# Antibody edits against a Pseudomonas acyl carrier protein

The target, an acyl carrier protein from Pseudomonas: MATKTEIKALLASKYGIKEDDILDDTPLSDIMGSDNKLGSYIKDQFDVELSTGELEGASNVDDLAKLLT

The starting Fv, numbered sequentially along each chain: VH: QVHLVQSGSELKKPGASVKVSCKASGYTFTENSIKWVRQAPGQGLEWMGWIQPFLNFIAYAQGFTGRFVFSLDTSVDTAFLEISSLKTEDTGIYYCATKEVYEYDDEELYINGLAVWGRGTLVTVSS VL: QSVLTQPPSASGTPGQSVNISCSGSSSNIGDKDVYWYQQLPGTAPKLLIYRNNQRPSGVPDRFSGSKSDTSASLAISGLRSEDEADYYCATLPSMENPGLFGGGTKLTVL

Folding the sequences together gives this model.
Amino acid sequence: MATKTEIKALLASKYGIKEDDILDDTPLSDIMGSDNKLGSYIKDQFDVELSTGELEGASNVDDLAKLLT
Amino acid sequence: QVHLVQSGSELKKPGASVKVSCKASGYTFTENSIKWVRQAPGQGLEWMGWIQPFLNFIAYAQGFTGRFVFSLDTSVDTAFLEISSLKTEDTGIYYCATKEVYEYDDEELYINGLAVWGRGTLVTVSS
Amino acid sequence: QSVLTQPPSASGTPGQSVNISCSGSSSNIGDKDVYWYQQLPGTAPKLLIYRNNQRPSGVPDRFSGSKSDTSASLAISGLRSEDEADYYCATLPSMENPGLFGGGTKLTVL
Repeated sequence: MATKTEIKALLASKYGIKEDDILDDTPLSDIMGSDNKLGSYIKDQFDVELSTGELEGASNVDDLAKLLT
Repeated sequence: QVHLVQSGSELKKPGASVKVSCKASGYTFTENSIKWVRQAPGQGLEWMGWIQPFLNFIAYAQGFTGRFVFSLDTSVDTAFLEISSLKTEDTGIYYCATKEVYEYDDEELYINGLAVWGRGTLVTVSS
Repeated sequence: QSVLTQPPSASGTPGQSVNISCSGSSSNIGDKDVYWYQQLPGTAPKLLIYRNNQRPSGVPDRFSGSKSDTSASLAISGLRSEDEADYYCATLPSMENPGLFGGGTKLTVL
């Protein structure tokens, strides 16, 4: 039940990126680098627990939004 | 399969410029950033920065924010590194690298650890 | 500043095991996934270990990775002469954070 706008706001907040620099097709790897905490941020914000396989399978914000709806 | 093909060695004098190319194939060019890595003679690897195709985003590591310019030509799926006002300490091997894009047959979709590297371009700057 | 520290050299004999350490901090190892690269003489780096302990296809299982909150380790068992190379631990760059490479470890197989 998370919108793309809410997902971009989370990513901007946690990774220190301007929200306007995050597009639907922005690769998550470019946002996170090698950070390992995205799963916990998503659980805290959206109350959704993604598996490691689900997180690894999401390439960009659009993919992540599909997992959270 | 993702491939990166880099341009050949360059021999330059101090004060000149060089433009290294990195041609990508085997994936949709806009899916991956291109990372640039320098290795001075006898030294370790260092991140120079990276460029995202289609995005308005270029990142330079500290120490690479002046004479080093990343660019793209998406009509030929090629990334470029330009170094201006060359100094002898710019001598080294310059690599481009990106992540791999797997087909589903090995169950790994993406390895973001730079599985694909160009062979490197030796740039030698001497008077 | 943020640094990943590796021993400058390591050695072993064929058939033995070695470990190559990568020391850092909670912020550059504990909070990050660690990557290892092998560089054979005169060649480009090759991804050896990703996300702390995973092997890409084609990397034999005698290579393994592990980490703690402040360090990472690459273990090589059953050493072979072709393992003689430089080994780097790394974290990856992102939009707001630079990545790191360790200083590299030259492995000699005696």

All structures and outcomes here are computed predictions, untested by experiment.

## Round 1: VL serine 94 to asparagine, VL glutamate 96 to histidine

What do these CDR-L3 edits do?

Result: Computed binding holds level. VL Asn94 and His96 hydrogen-bond to the target backbone at Met32 and Gly16, but some packing on target Pro27 and Ser34 disappears, perhaps offsetting them. The starting design remains the template.

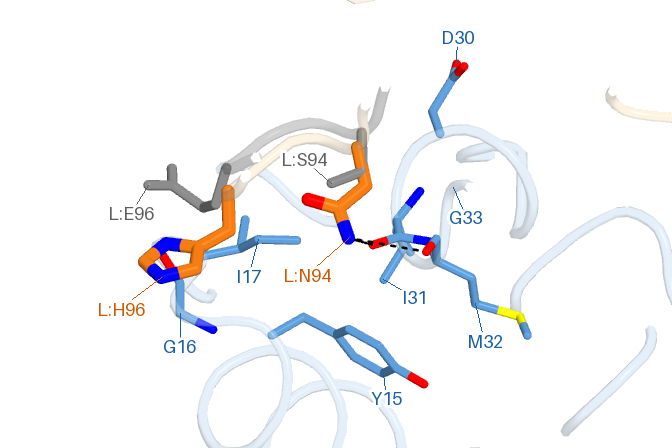
VL Asn94 and His96 near target Met32 and Gly16, with old side chains gray, new ones orange and target residues blue. In every panel, a dashed line is a polar contact in that particular model; the text goes by what most predictions agree on, which may be fewer bonds.

## Round 2: VH tyrosine 110 to phenylalanine, VL aspartate 31 to phenylalanine, VL aspartate 33 to serine

How does this less polar combination fare?

Result: It is predicted to impair binding and is dropped. No reliable pose emerges. Losing VL Asp31's salt bridge to target Lys37 may matter, but no edit is isolated.

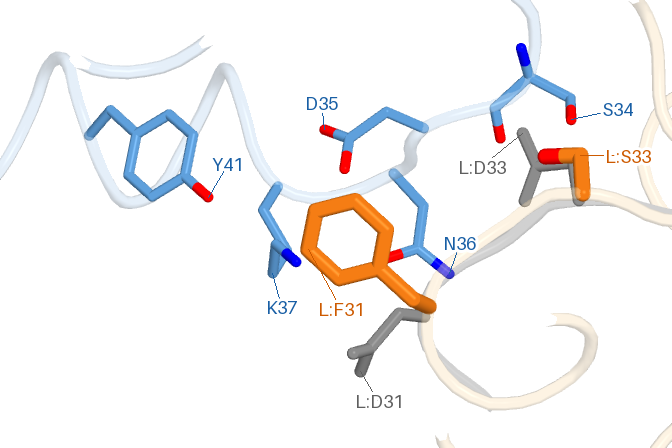
VL Phe31 and Ser33, overlaid on the earlier pose, near target Ser34 to Lys37.

## Round 3: VL serine 94 to lysine

Does a positive charge suit CDR-L3 here?

Result: Computed binding goes down, and the pose is uncertain. VL Ser94 grazes target Asp30 through Gly33, where a long, charged side chain may fit poorly. Serine stays.

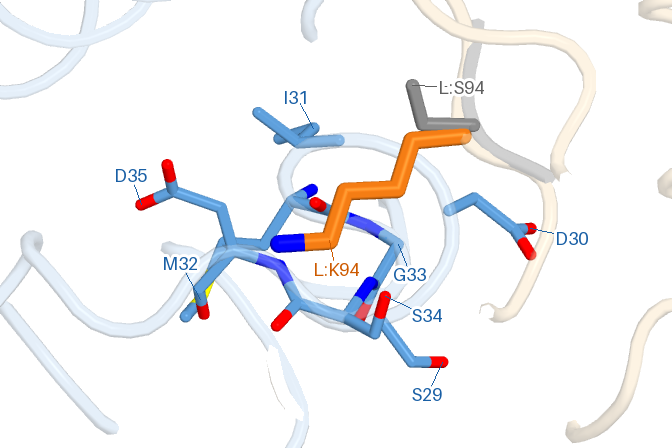
VL Lys94, overlaid on the earlier pose, near target Asp30 to Gly33.

## Round 4: VH glutamate 108 to tyrosine, VL aspartate 33 to tyrosine

What happens when tyrosines replace acids in CDR-H3 and CDR-L1?

Result: The pair is predicted to improve binding and enters the template. VL Tyr33 keeps the hydrogen bonds to target Ser34 and adds packing on Ser34 and Asn36. VH 108, previously without steady contact, brushes target Glu56 and Gly57. Either edit could contribute.

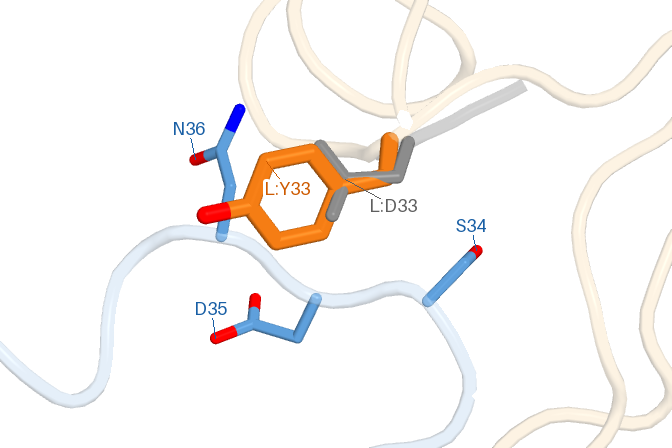
VL Tyr33 beside target Ser34, Asp35 and Asn36.

## Round 5: VH serine 33 to glutamate, VH phenylalanine 57 to valine, VL aspartate 31 to phenylalanine

How do these edits across three loops compare?

Result: The variant is far inferior by the score and is discarded. It cannot be placed reliably. Plausibly, glutamate repels target Asp30, VH Ser33's hydrogen-bond partner, while VL Phe31 forfeits the salt bridge to target Lys37.

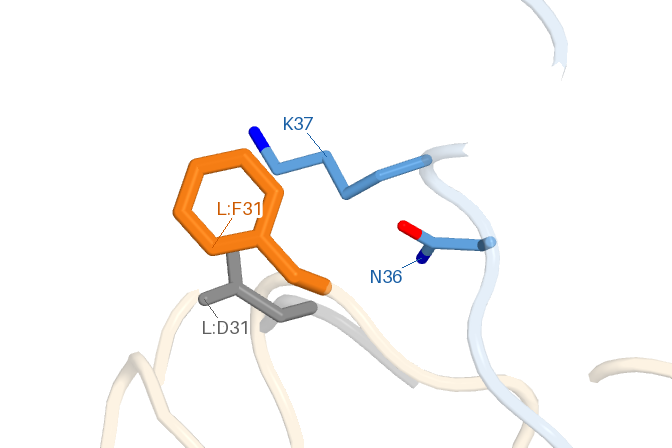
VL Phe31, overlaid on the earlier pose, near target Asn36 and Lys37.

## Round 6: VH serine 33 to glycine, VL proline 93 to aspartate, VL serine 94 to glutamate

What follows from trimming CDR-H1 and acidifying CDR-L3?

Result: Computed binding drops sharply, leaving no trustworthy pose; the template stands. Glycine removes VH Ser33's hydroxyl, and two acids arrive near target Asp30, so lost bonding and repulsion are both possible causes.

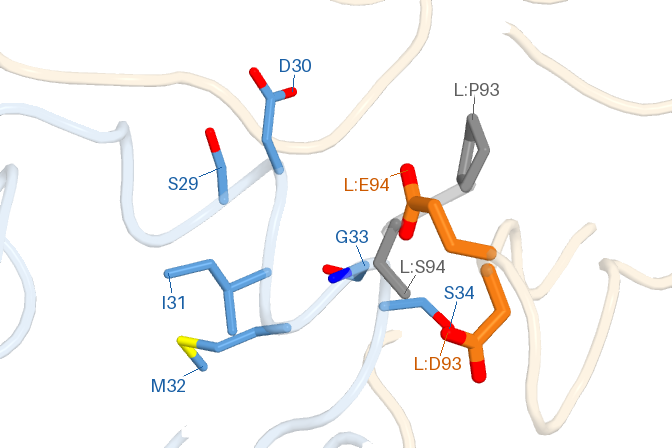
VL Asp93 and Glu94 near target Ser29 to Ser34.

## Round 7: VH tryptophan 50 to glutamine

Does this CDR-H2 ring matter?

Result: The score is essentially unchanged. VH Trp50 rests against target Asp30, which glutamine only skims, suggesting that this packing contributes little. Tryptophan stays.

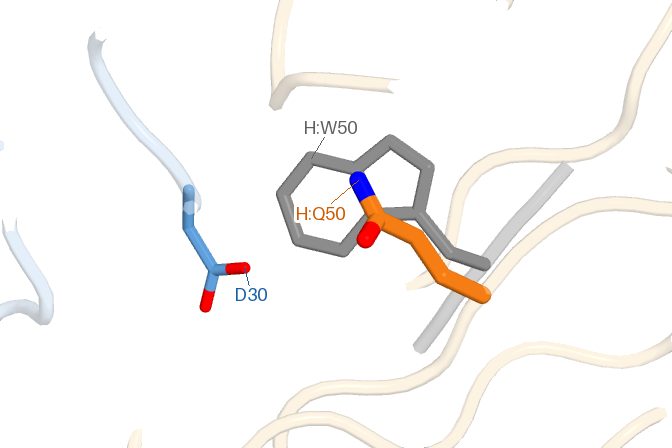
VH Gln50 near target Asp30.

## Round 8: VH tyrosine 108 to phenylalanine, VL tyrosine 33 to valine, VL glutamate 96 to aspartate

How do three smaller side chains perform?

Result: Together they are predicted to impair binding severely and are dropped. The pose is unresolved, but valine probably cannot reproduce VL Tyr33's packing on target Ser34 and Asn36. The other replaced residues touch the target only lightly.

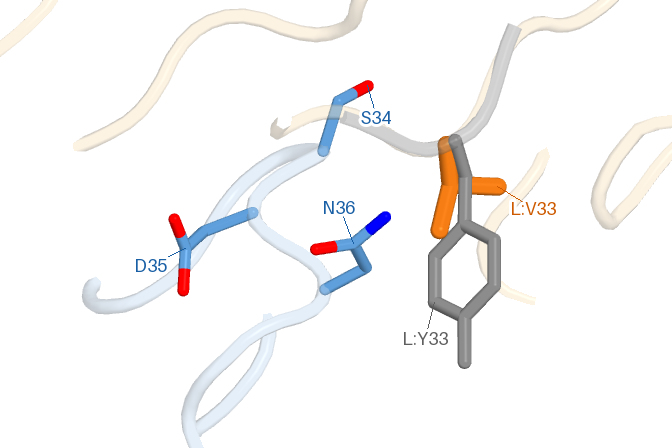
VL Val33 near target Ser34, Asp35 and Asn36.

## Round 9: VH tyrosine 108 to methionine

Does this CDR-H3 position need a ring?

Result: Computed binding barely moves. Both side chains merely brush the target around Gly57, so the ring seems dispensable. The template keeps tyrosine.

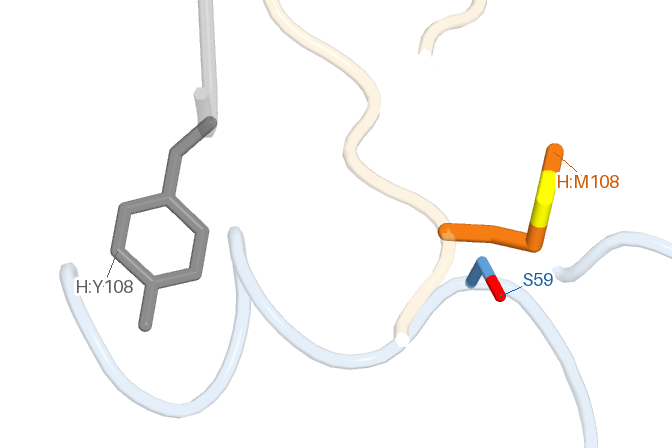
VH Met108 near target Ser59, with the old binder overlaid on the new pose.

## Round 10: VH glutamate 31 to arginine, VH lysine 99 to glutamate

What do opposite charge reversals in CDR-H1 and CDR-H3 do?

Result: The variant roughly ties the template and is set aside. Light contacts give way to hydrogen bonds, from VH Arg31 to target Ser59 and VH Glu99 to target Ser29, while packing on target Thr26 and Gly33 recedes.

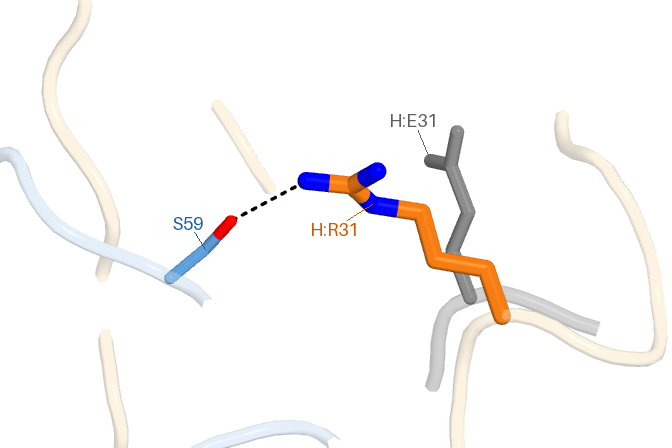
VH Arg31 near target Ser59.

## Round 11: VL glutamate 96 to isoleucine

How does a hydrophobic residue fare in CDR-L3?

Result: Predicted binding stays about the same. Isoleucine settles against target Tyr15 and Ile17, in a patch glutamate only grazes, yet brings no clear gain. The template is unchanged.

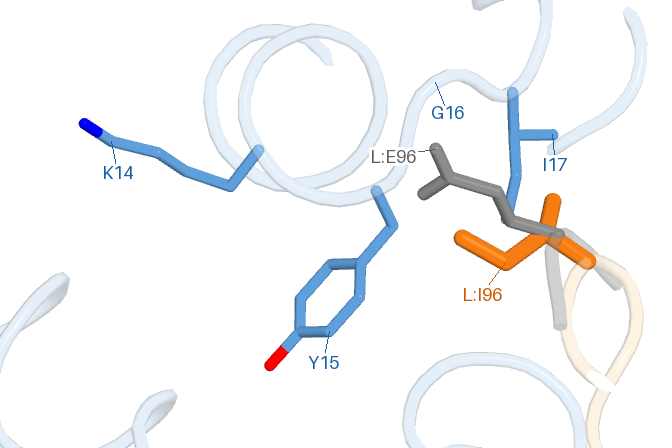
VL Ile96 beside target Tyr15 and Ile17.

## Round 12: VL lysine 32 to histidine, VL arginine 51 to phenylalanine, VL glutamate 96 to isoleucine

What does editing every VL CDR do?

Result: The combination is superior by the score and becomes the template. VL His32 adds a hydrogen bond to target Ser34. VL Phe51 gives up arginine's salt bridge to target Glu56 but packs on Glu56 and Thr52. VL Ile96, neutral alone, meets target Tyr15. Credit cannot be divided.

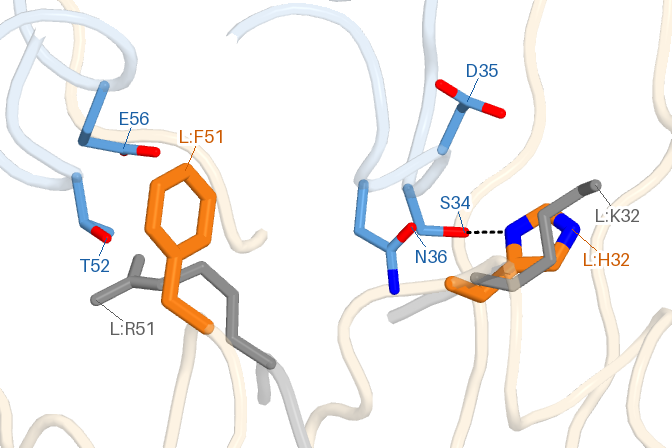
VL His32 and Phe51 near target Ser34, Thr52 and Glu56.

## Round 13: VL serine 94 to aspartate

Does a short acid suit this CDR-L3 position?

Result: Computed binding goes down despite new packing on target Met32, so serine stays. Lysine also fares poorly here, suggesting that this spot near the target backbone prefers neutral residues.

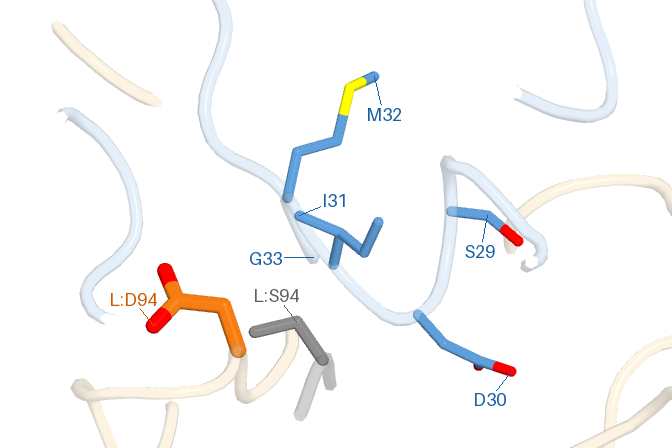
VL Asp94 near target Asp30 to Gly33.

## Round 14: VH phenylalanine 57 to arginine

What does a positive charge do in CDR-H2?

Result: The edit is predicted to impair binding and is rejected. Arginine forms a salt bridge to target Asp21, whereas phenylalanine has no steady partner. However, CDR-H3 loses packing on target Ser29 and Gly57, which may cost more.

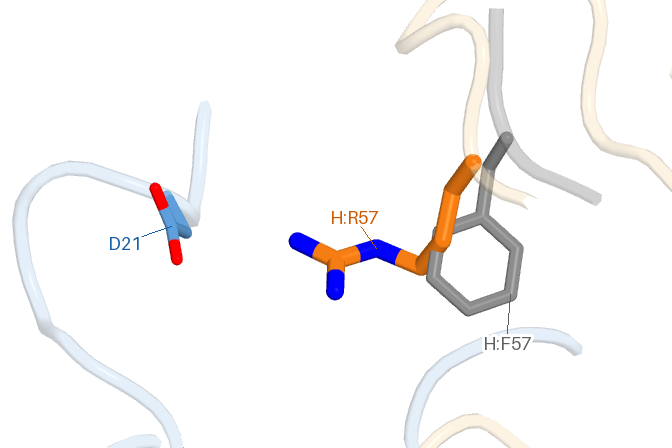
VH Arg57 near target Asp21.

## Round 15: VH asparagine 112 to serine, VL isoleucine 96 to glycine

What comes of shrinking residues in both CDR3 loops?

Result: The variant is inferior by the score, and the template stands. VH 112 loses its light touch on target Ser29 and Gly33, and glycine cannot match VL Ile96's packing on target Tyr15. Either loss might matter.

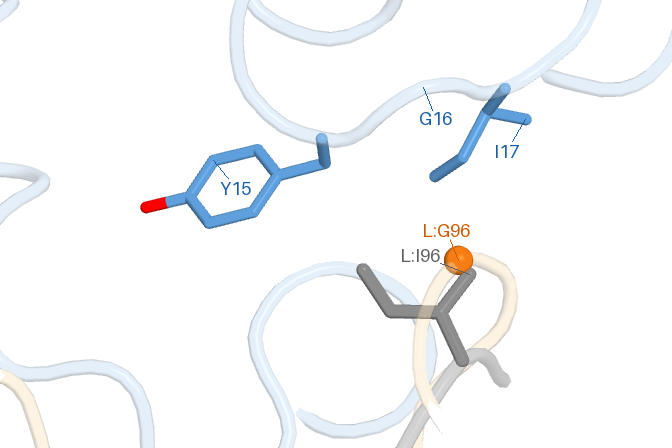
VL Gly96 near target Tyr15, Gly16 and Ile17.

## Round 16: VL leucine 92 to lysine

Can a charge replace this CDR-L3 leucine?

Result: Computed binding goes down steeply, so leucine stays. Lysine retains contact with target Ser34 but loses packing on Gly33, and VL His32's hydrogen bond to target Asn36 disappears. This site seems to prefer nonpolar packing.

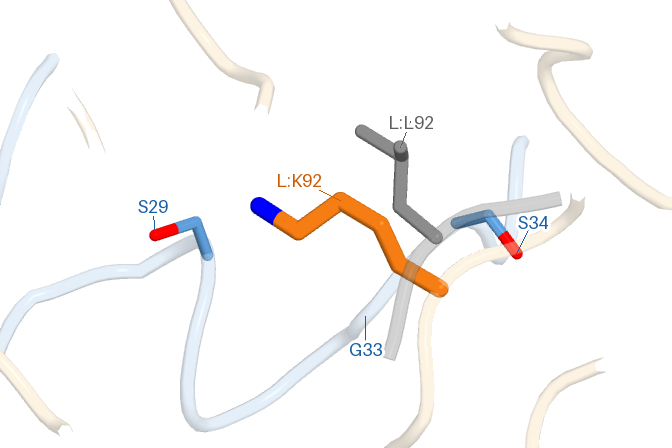
VL Lys92 near target Gly33 and Ser34.

## Round 17: VL tyrosine 33 to glycine

Is backbone alone enough at this CDR-L1 position?

Result: Glycine is predicted to impair binding greatly; tyrosine stays. The backbone hydrogen bond to target Ser34 survives, but packing on Asp35 and Asn36 vanishes. The ring probably both covers this loop and steadies CDR-L1.

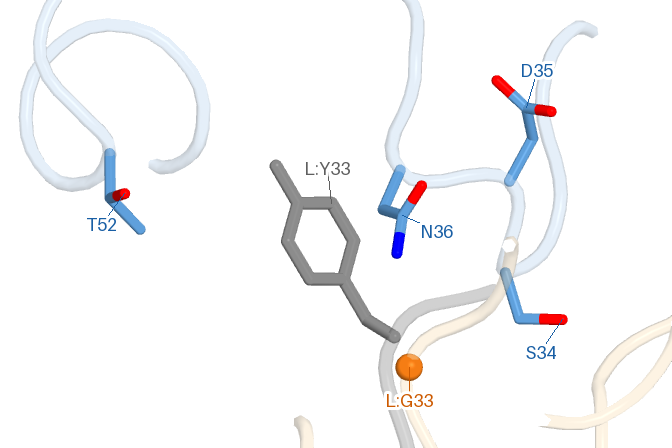
VL Gly33 beside target Ser34, Asp35 and Asn36.

## Round 18: VH glutamate 31 to arginine

How does this CDR-H1 reversal fare alone?

Result: Computed binding goes up substantially, and the edit joins the template. Glutamate only grazes target Pro27; arginine forms a salt bridge to Asp25. VH Ser33, Lys35 and Gln52 gain contacts with target Asp30, although VL Asp31's salt bridge to target Lys37 is lost. In round 10, the accompanying VH Glu99 or the different template may mask this benefit.

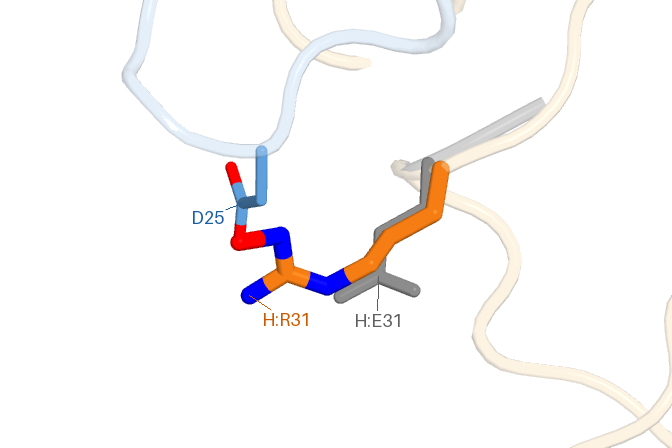
VH Arg31 near target Asp25, with the old binder overlaid on the new pose.

## The final design

The best design carries VH Arg31 and Tyr108 with VL His32, Tyr33, Phe51 and Ile96. It is far superior to the start by the score, with a confidently predicted interface.

Its sequence: VH: QVHLVQSGSELKKPGASVKVSCKASGYTFTRNSIKWVRQAPGQGLEWMGWIQPFLNFIAYAQGFTGRFVFSLDTSVDTAFLEISSLKTEDTGIYYCATKEVYEYDDEYLYINGLAVWGRGTLVTVSS VL: QSVLTQPPSASGTPGQSVNISCSGSSSNIGDHYVYWYQQLPGTAPKLLIYFNNQRPSGVPDRFSGSKSDTSASLAISGLRSEDEADYYCATLPSMINPGLFGGGTKLTVL

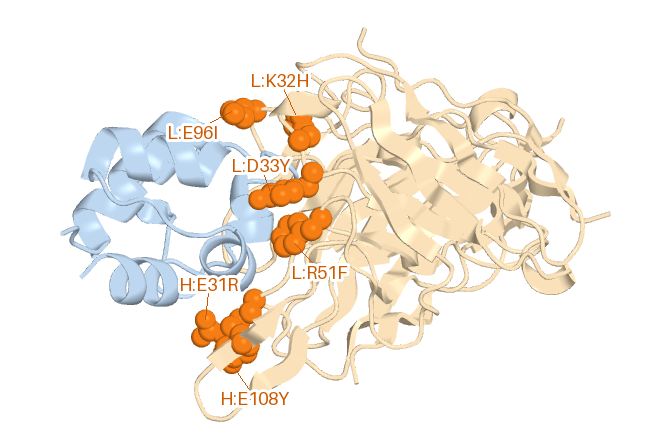
The final complex, with the target pale blue, the binder pale orange and changed side chains as orange spheres.

## What this target wants

The predictions favor positive and polar side chains facing the target's acids: VH Arg31 for Asp25, and VH Ser33, Lys35, Gln52 and Lys99 around Asp30.

Along the target's Gly33 to Asn36 loop, they favor backbone hydrogen bonds supported by side-chain packing, with a large ring at VL 33, leucine at VL 92 and possibly histidine at VL 32. VH 50, VH 108 and VL 96 appear more tolerant.

They disfavor charge at VL 94, lysine at VL 92, glycine at VL 33 and arginine at VH 57, where a new salt bridge comes with lost packing elsewhere.